# Reshaping a nanobody against a STAS/SEC14 domain-containing protein

The starting design is a nanobody that lies against a helical face of its target, a STAS/SEC14 domain-containing protein from Xanthomonadales. All structures and binding outcomes here are computational estimates, and none has been measured.

Target: MSGADARAFHIEFGSTDYGLRAWVTGTNGTLETTLACWRAIADEVRRLSPSGLLVVDDMEGLPPPPEQLLVFVQSMRGQGMEAVRIAYVEKHAEQIPEVEFAGLLANEHGFVARVFADETDAVRWLRYGER

Starting nanobody: EVQLVESGGGLVQAGGFLRLSCELRGSDFEGRVMAWFRQAPGKEREFVAGMSSKKSHYEFVKGRFTISRDNAKSTVYLQMSSLKPEDTAIYFCARWDPLSIETNLNLAIYWGRGTQVTVSS

The predicted pose of the binder on its target:
Amino acid sequence: MSGADARAFHIEFGSTDYGLRAWVTGTNGTLETTLACWRAIADEVRRLSPSGLLVVDDMEGLPPPPEQLLVFVQSMRGQGMEAVRIAYVEKHAEQIPEVEFAGLLANEHGFVARVFADETDAVRWLRYGER
Amino acid sequence: EVQLVESGGGLVQAGGFLRLSCELRGSDFEGRVMAWFRQAPGKEREFVAGMSSKKSHYEFVKGRFTISRDNAKSTVYLQMSSLKPEDTAIYFCARWDPLSIETNLNLAIYWGRGTQVTVSS
């Protein structure tokens, strides 16, 4: 990656019976990267209007610190994400506490979001779970 | 002046239980996001449990720990069960201020001084 610009992440989208699946890979470490990633997901949500959203986060690096998580959550308001249940899969168990705090803030700001340690539980919630 | 006063920490054997308390002084308690964080030696502070302003009952986030609140006492609790040595840490109470992004680009998290929990094996 030696050009004038390089993307830190890649998103593979797929359609499923439970909605839109987004598999995210790459490197995270800044609020800017987090925002760019989630804005791309929001664009696809607006385009497709899916019944649910599964985000499988396979990125390396740390999520934004707690002080930046509100900035992130508020920046995502009004982009269509409030209309869909969001299941987020964090494969790095040590990061789940921080991601759960982000979920708490998201629910405070009108999103319906839950964090899971594995994809099977997330899919079960999207198919059968309550809001 | 806003203050968060934690209590209830101590030494406990593995498999035991503790209830931590955090009293909010100097600010409205109702309508605030309240959370518990912990920090083990040499580790970063990590989220343990939280309670949103939209619900007055607890939100279960760790399987072994339950958060609750008593609005009359301006107090949030962390009920800890099946304690393990890995739970040894300083536990901090936090209040999240829901300020708008236009007013403050970073929300102030008001931190307590913390209470030590030590779980012996």
């Amino acid at each position: 990656m030696s050009g004038a610009d390089a993307r830190a992440f890649h998103i593979e989208f797929g359609s499923t019976d439970y909605g839109l699946r987004a598999w995210v890979t790459g490197t995270n470490g800044t609020l800017e990267t987090t925002l760019a990633c989630w804005r791309a997901i929001a664009d696809e949500v607006r385009r497709l209007s899916p019944s649910g959203l599964l985000v499988v986060d396979d990125m390396e690096g740390l999520p934004p610190p707690p002080e930046q998580l509100l900035v992130f959550v508020q920046s995502m308001r009004g982009q269509g994400m409030e209309a869909v249940r969001i299941a987020y899969v964090e494969k790095h168990a040590e990061q789940i506490p921080e991601v759960e705090f982000a979920g708490l803030l998201a629910n405070e700001h009108g999103f319906v979001a839950r964090v899971f340690a594995d994809e099977t539980d997330a899919v079960r919630w999207l198919r059968y779970g309550e809001r | 002046e806003v203050q968060l006063v934690e209590s209830g920490g101590g030494l406990v054997q593995a498999g035991g239980f503790l209830r931590l308390s955090c009293e909010l002084r100097g600010s409205d308690f109702e309508g605030r996001v309240m959370a518990w964080f912990r920090q083990a030696p040499g580790k970063e502070r990590e989220f343990v449990a939280g309670m949103s302003s939209k619900k007055s009952h607890y939100e279960f986030v760790k399987g072994r720990f339950t958060i609750s609140r008593d609005n009359a006492k301006s107090t949030v609790y962390l009920q800890m069960s099946s304690l393990k040595p890995e739970d040894t840490a300083i536990y901090f109470c936090a209040r999240w201020d829901p300020l708008s992004i236009e007013t403050n680009l970073n929300l102030a998290i008001y931190w307590g001084r913390g209470t030590q929990v030590t779980v012996s094996s």

Residues are numbered sequentially along each chain, without an antibody numbering scheme. The nanobody's framework residues F37 and F47 and CDR3 residue W96 cover a hydrophobic patch formed by target P66, L70, P97, F101, L104 and L105. In CDR1, V33 rests against target L104 and E108, while S53 and K54 of CDR2 hydrogen-bond to that glutamate. Each candidate is made from the current lead, the best design so far, and compared with it.

## W96→L, S100→G and I109→L

What these CDR3 mutations produce is much tighter predicted binding. Binder L96 keeps the tryptophan's contacts with target F101 and L105 but gives up P66 and L70. Binder L109 retains target P66 and adds E67, while G100, like the serine, only grazes target Q74.

Elsewhere, binder E46 and I101 lose touch with target P97 and Q74, respectively. The leucines may fit the hydrophobic patch more comfortably, but no single mutation can be credited. This candidate becomes the current lead.

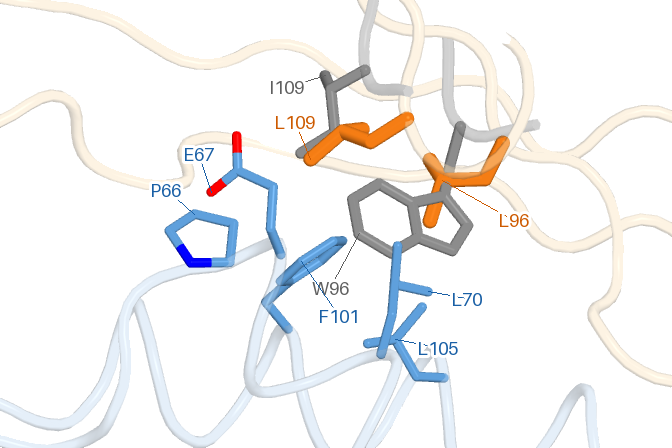
W96→L and I109→L beside target P66, E67, L70, F101 and L105, with old side chains gray, new ones orange and target residues blue. Throughout, dashed lines are the polar contacts of just the one model drawn; the text follows the consensus of the predictions, so the two can differ.

## S53→H

Should S53→H be made, recognition of the target is expected to deteriorate sharply. This CDR2 serine hydrogen-bonds to target E108 through both backbone and side chain, and with histidine the nanobody cannot be placed reliably. A small hydroxyl suits a close approach to a carboxylate, and the ring is probably too bulky. The lead keeps S53.

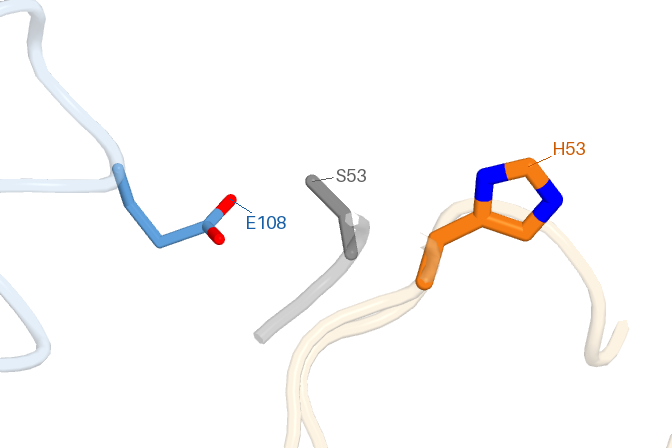
S53→H near target E108, with the variant overlaid on the earlier pose.

## G50→M, S53→N and K54→D

The verdict on this CDR2 variant: it is predicted to bind far worse. No dependable complex emerges. Methionine adds bulk where glycine just brushed target L104, asparagine replaces the serine bonded to target E108, and aspartate brings negative charge near that same glutamate. Any of these could be responsible, and none is kept.

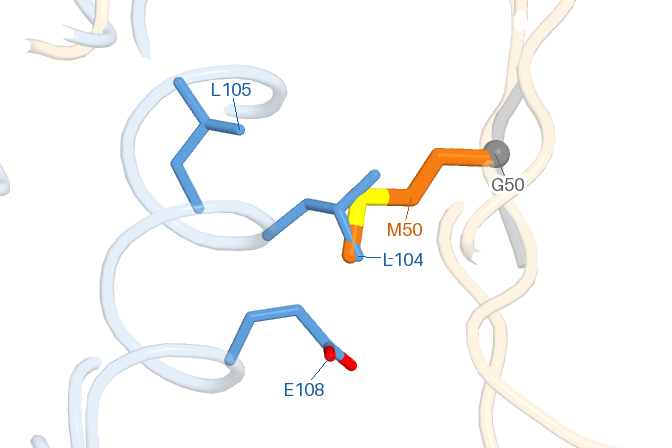
G50→M near target L104, L105 and E108, superimposed on the earlier pose.

## V33→D, S53→Q and G100→Q

These mutations produce much weaker predicted binding, again without a trustworthy placement. Aspartate at CDR1 position 33 would face target L104 and E108, a greasy neighbor and a like charge. The glutamines enlarge binder position 53 beside target E108 and position 100 near target Q74. The effects cannot be separated, and the lead stands.

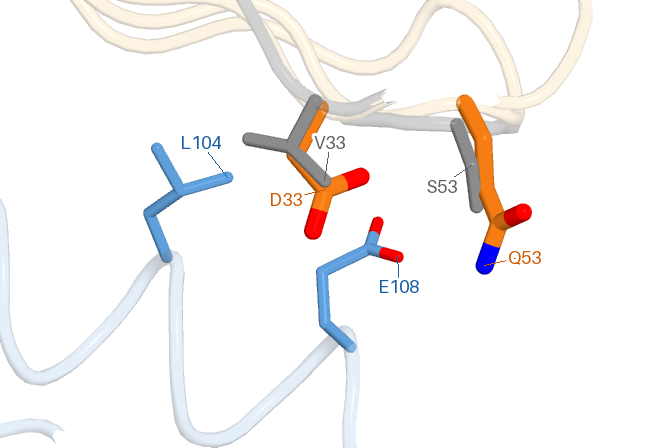
V33→D and S53→Q near target L104 and E108, overlaid on the earlier pose.

## K54→R

With K54→R in place, recognition is predicted to improve. In the lead, this CDR2 lysine only skims target E108, and the arginine makes no lasting contact at all. However, nearby binder Y58 gains hydrogen bonds to the backbone and side chain of target E100. The benefit therefore seems indirect, perhaps through a better-seated loop. This candidate becomes the current lead.

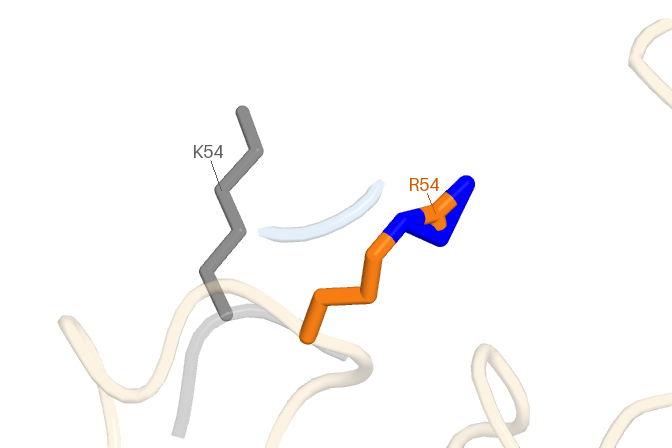
K54→R, with no target residue close enough to draw.

## Y58→R

As for the Y58→R variant, it is modelled to bind far worse. The CDR2 tyrosine hydrogen-bonds to target E100 and lies across G103, L104 and N107. Arginine forms a salt bridge with E100, keeps G103 and L104, and hydrogen-bonds to the backbone of target A113.

Yet the nanobody moves, and its framework W111 loses target P66 and E67. An attractive local charge pair apparently cannot replace the seating that the flat ring provides. Y58 stays.

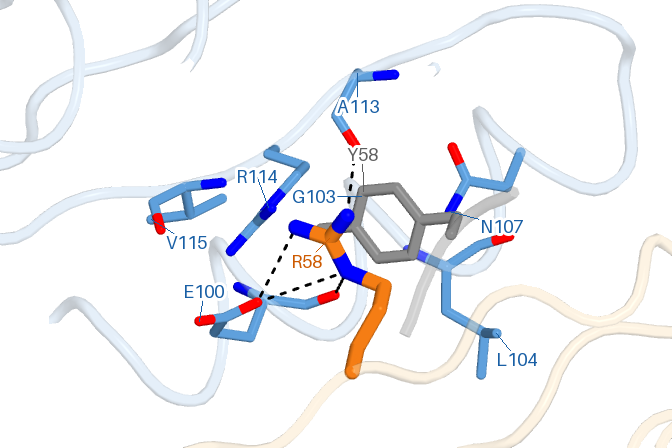
Y58→R among target E100, G103, L104, N107 and A113, with the old binder overlaid on the new pose.

## S52→T

What S52→T produces is much weaker computed binding. The CDR2 serine lightly touches target L104 and E108, and threonine leaves the binding mode uncertain. Its extra methyl group may disturb how the loop sits, although such faint contacts do not explain so large a loss. The lead is unchanged.

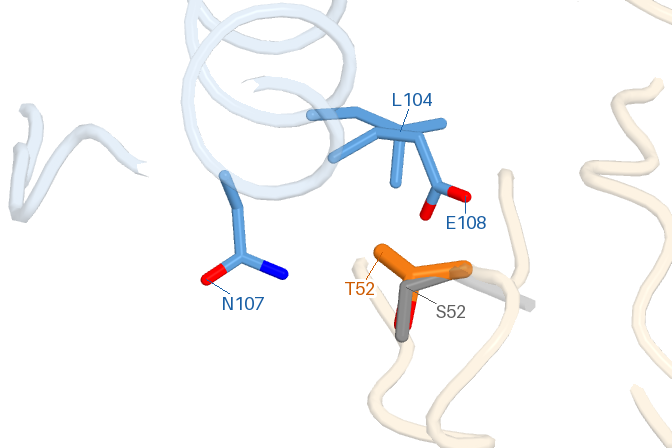
S52→T near target L104, N107 and E108, superimposed on the earlier pose.

## S53→N, Y58→G and L107→W

Should these mutations be made, predicted recognition falls steeply. Neither N53 nor G58 of the binder holds the target, so their predecessors' hydrogen bonds to target E108 and E100 disappear, along with the ring's packing. In CDR3, W107 settles against target L70, which leucine only grazed. Binder S52 picks up a hydrogen bond to target E108, while binder L109 loses target E67. The CDR2 losses plausibly outweigh the gains, and the candidate is dropped.

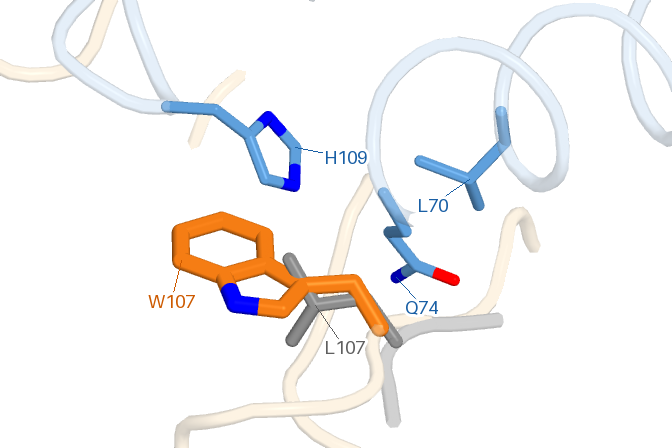
L107→W beside target L70, Q74 and H109.

## S52→N

The S52→N variant is expected to bind worse. Asparagine presses more firmly on target L104 than serine does, and binder L105 reaches target E67, but binder W111 loses its hydrogen bond to E67. As with threonine, a larger residue here may unsettle the fit. The lead retains serine.

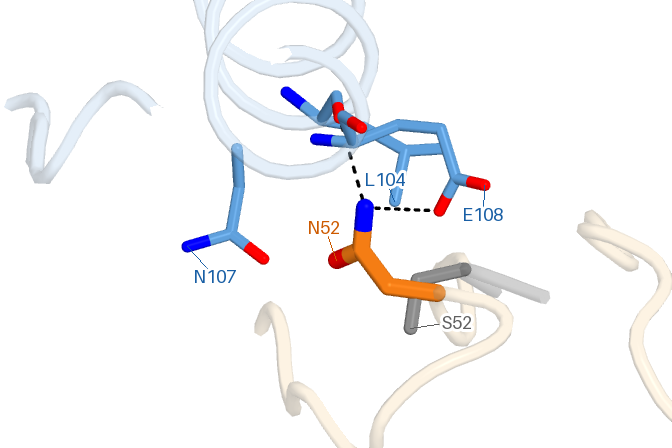
S52→N beside target L104, N107 and E108.

## Y58→L

Y58→L produces much weaker predicted binding. Leucine keeps none of the tyrosine's contacts with target E100, G103, L104 and N107. The nanobody repositions, with its S52 now hydrogen-bonding to target E108. Hydrophobicity alone appears insufficient at a site where tyrosine offers both a ring and a hydroxyl, and the mutation is discarded.

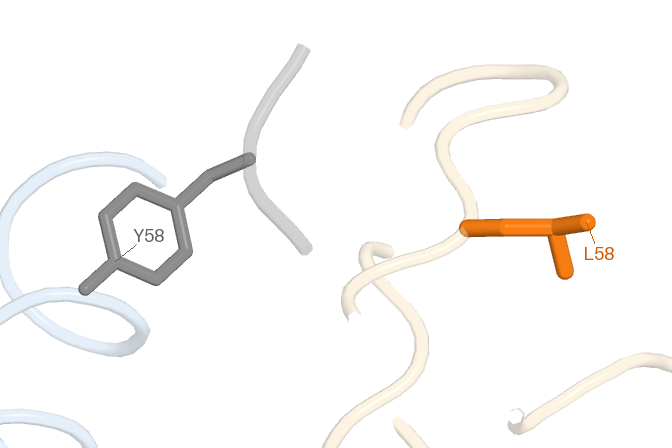
Y58→L with the old binder overlaid on the new pose and no target residue near enough to draw.

## G50→L, L105→D and L109→S

If these mutations are made, recognition is predicted to deteriorate badly. No credible arrangement of the complex results. In CDR3, serine removes the leucine that covers target P66, E67 and F101, and aspartate replaces one that just reaches target Q74 and R77. In CDR2, leucine may crowd target L104. Lost hydrophobic cover and crowding are both plausible causes, and the lead is retained.

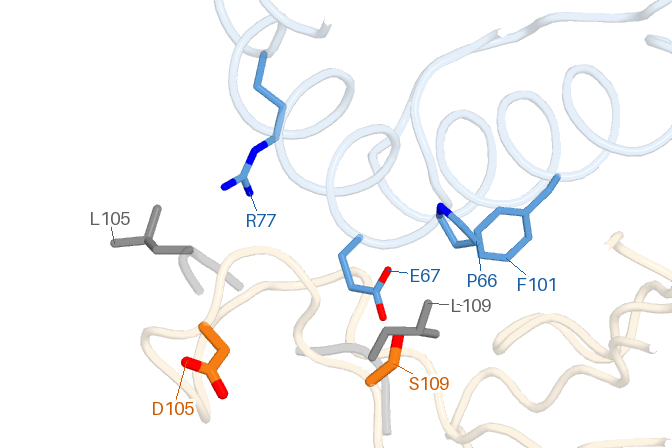
L109→S and L105→D near target P66, E67, R77 and F101, overlaid on the earlier pose.

## L96→I, P98→S and L99→K

The verdict on this CDR3 variant: it is predicted to bind better. In the lead, L96 touches target L70 and L105, and isoleucine adds F101. Binder P98 had no stable contact, whereas S98 nestles against target E108, hydrogen-bonds to it, and bonds through its backbone to target H109. Serine supplies a hydroxyl and a backbone NH, both absent from proline.

Binder position 99 stays clear of the target, and binder L105 gains target E67. The changes at 96 and 98 are the likeliest contributors, though neither is isolated. All three carry forward into the current lead.

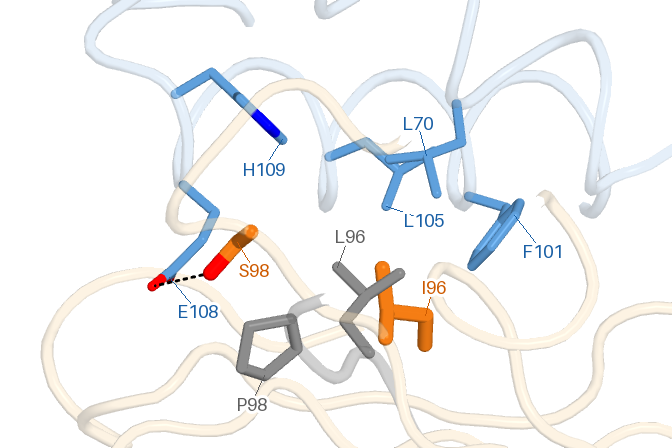
L96→I and P98→S beside target L70, F101, L105, E108 and H109.

## S52→T with the revised CDR3

What S52→T produces in this background is weaker predicted binding. Threonine sits more closely against target L104 and E108 than serine does. However, binder Y58 trades its hydrogen bond to target E100 for one to N107, and framework F60 slides from target E100 to I96. Closer local contact seems to disturb the neighboring fit, so S52 remains.

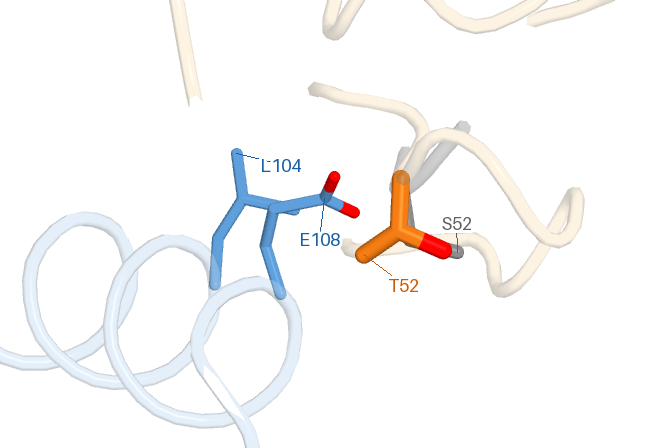
S52→T beside target L104 and E108.

## V33→A, Y58→R and L107→P

Should this set be introduced, recognition is expected to decline sharply. Binder A33 still touches target E108 but loses L104. Binder R58 gives up the tyrosine's contacts and lies near target R114, where like charges would repel. Position 107 in CDR3 engages nothing before or after, and binder L105 loses target E67. Since Y58→R fared badly alone, it is the chief suspect. The candidate is set aside.

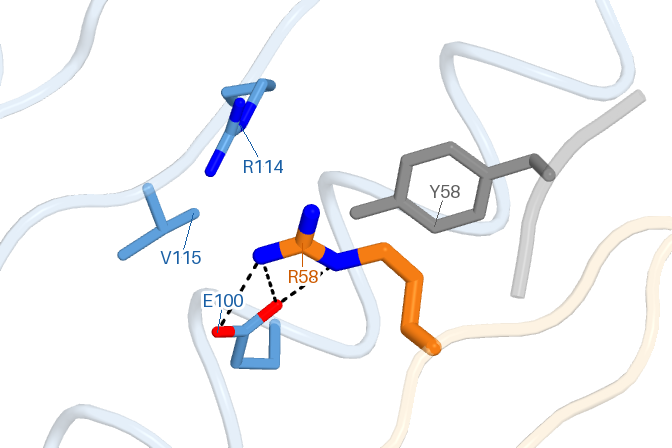
Y58→R near target E100, R114 and V115, with the old binder overlaid on the new pose.

## A108→R

As for A108→R, the variant is modelled to bind worse. This CDR3 alanine skirts target L70, and arginine finds no stable partner. Binder R54 gains a hydrogen bond to the backbone of target N107, but binder Y58 loses its bond to target E100, F60 loses E100, and binder L105 loses target E67. The long, charged side chain may perturb the overall seating. Alanine stays.

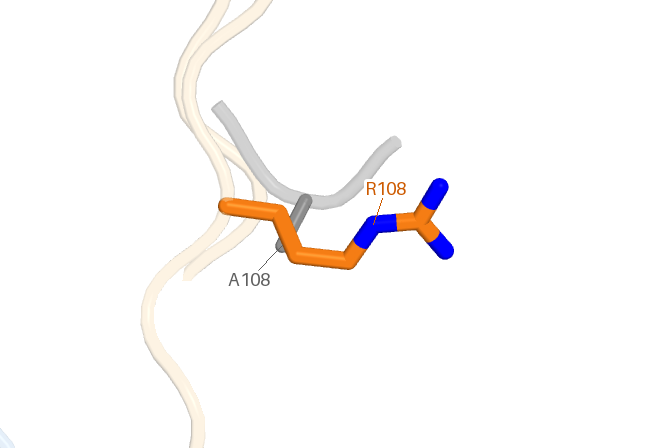
A108→R with the old binder overlaid on the new pose and no target residue within drawing range.

## The resulting design and what the target favors

The best design carries W96→I, S100→G, I109→L, K54→R, P98→S and L99→K. It is predicted to bind far better than the start, with a confidently modelled interface.

Final nanobody: EVQLVESGGGLVQAGGFLRLSCELRGSDFEGRVMAWFRQAPGKEREFVAGMSSRKSHYEFVKGRFTISRDNAKSTVYLQMSSLKPEDTAIYFCARIDSKGIETNLNLALYWGRGTQVTVSS

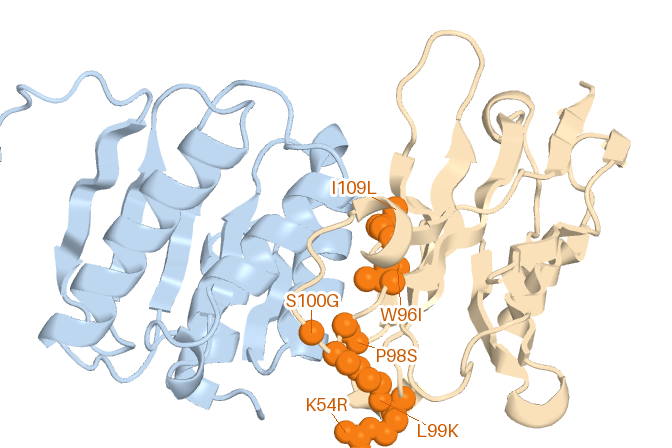
The final complex, with the target pale blue, the binder pale orange and side chains differing from the start as orange spheres.

The predictions favor hydrophobic cover over target P66, L70, P97, F101, L104 and L105. The binder supplies it with framework aromatics F37, F47, F60 and W111, and aliphatic V33, I96 and L109.

Around that patch, they favor precisely placed hydrogen bonds. Small binder serines at 53 and 98 engage target E108, binder H57 reaches the backbone of target N107, and W111 bonds to target E67. Binder position 58 prefers tyrosine, whose ring spans target G103, L104 and N107 while it bonds to E100. Arginine at binder position 54 appears to help indirectly.

The predictions disfavor enlarging binder S52 or S53, replacing Y58, and putting arginine at 108. Bulk at binder position 50 and polar residues at 33, 105 or 109 also look risky, though they appear only in combinations. A new contact seems worth little here if it unseats the rest of the interface.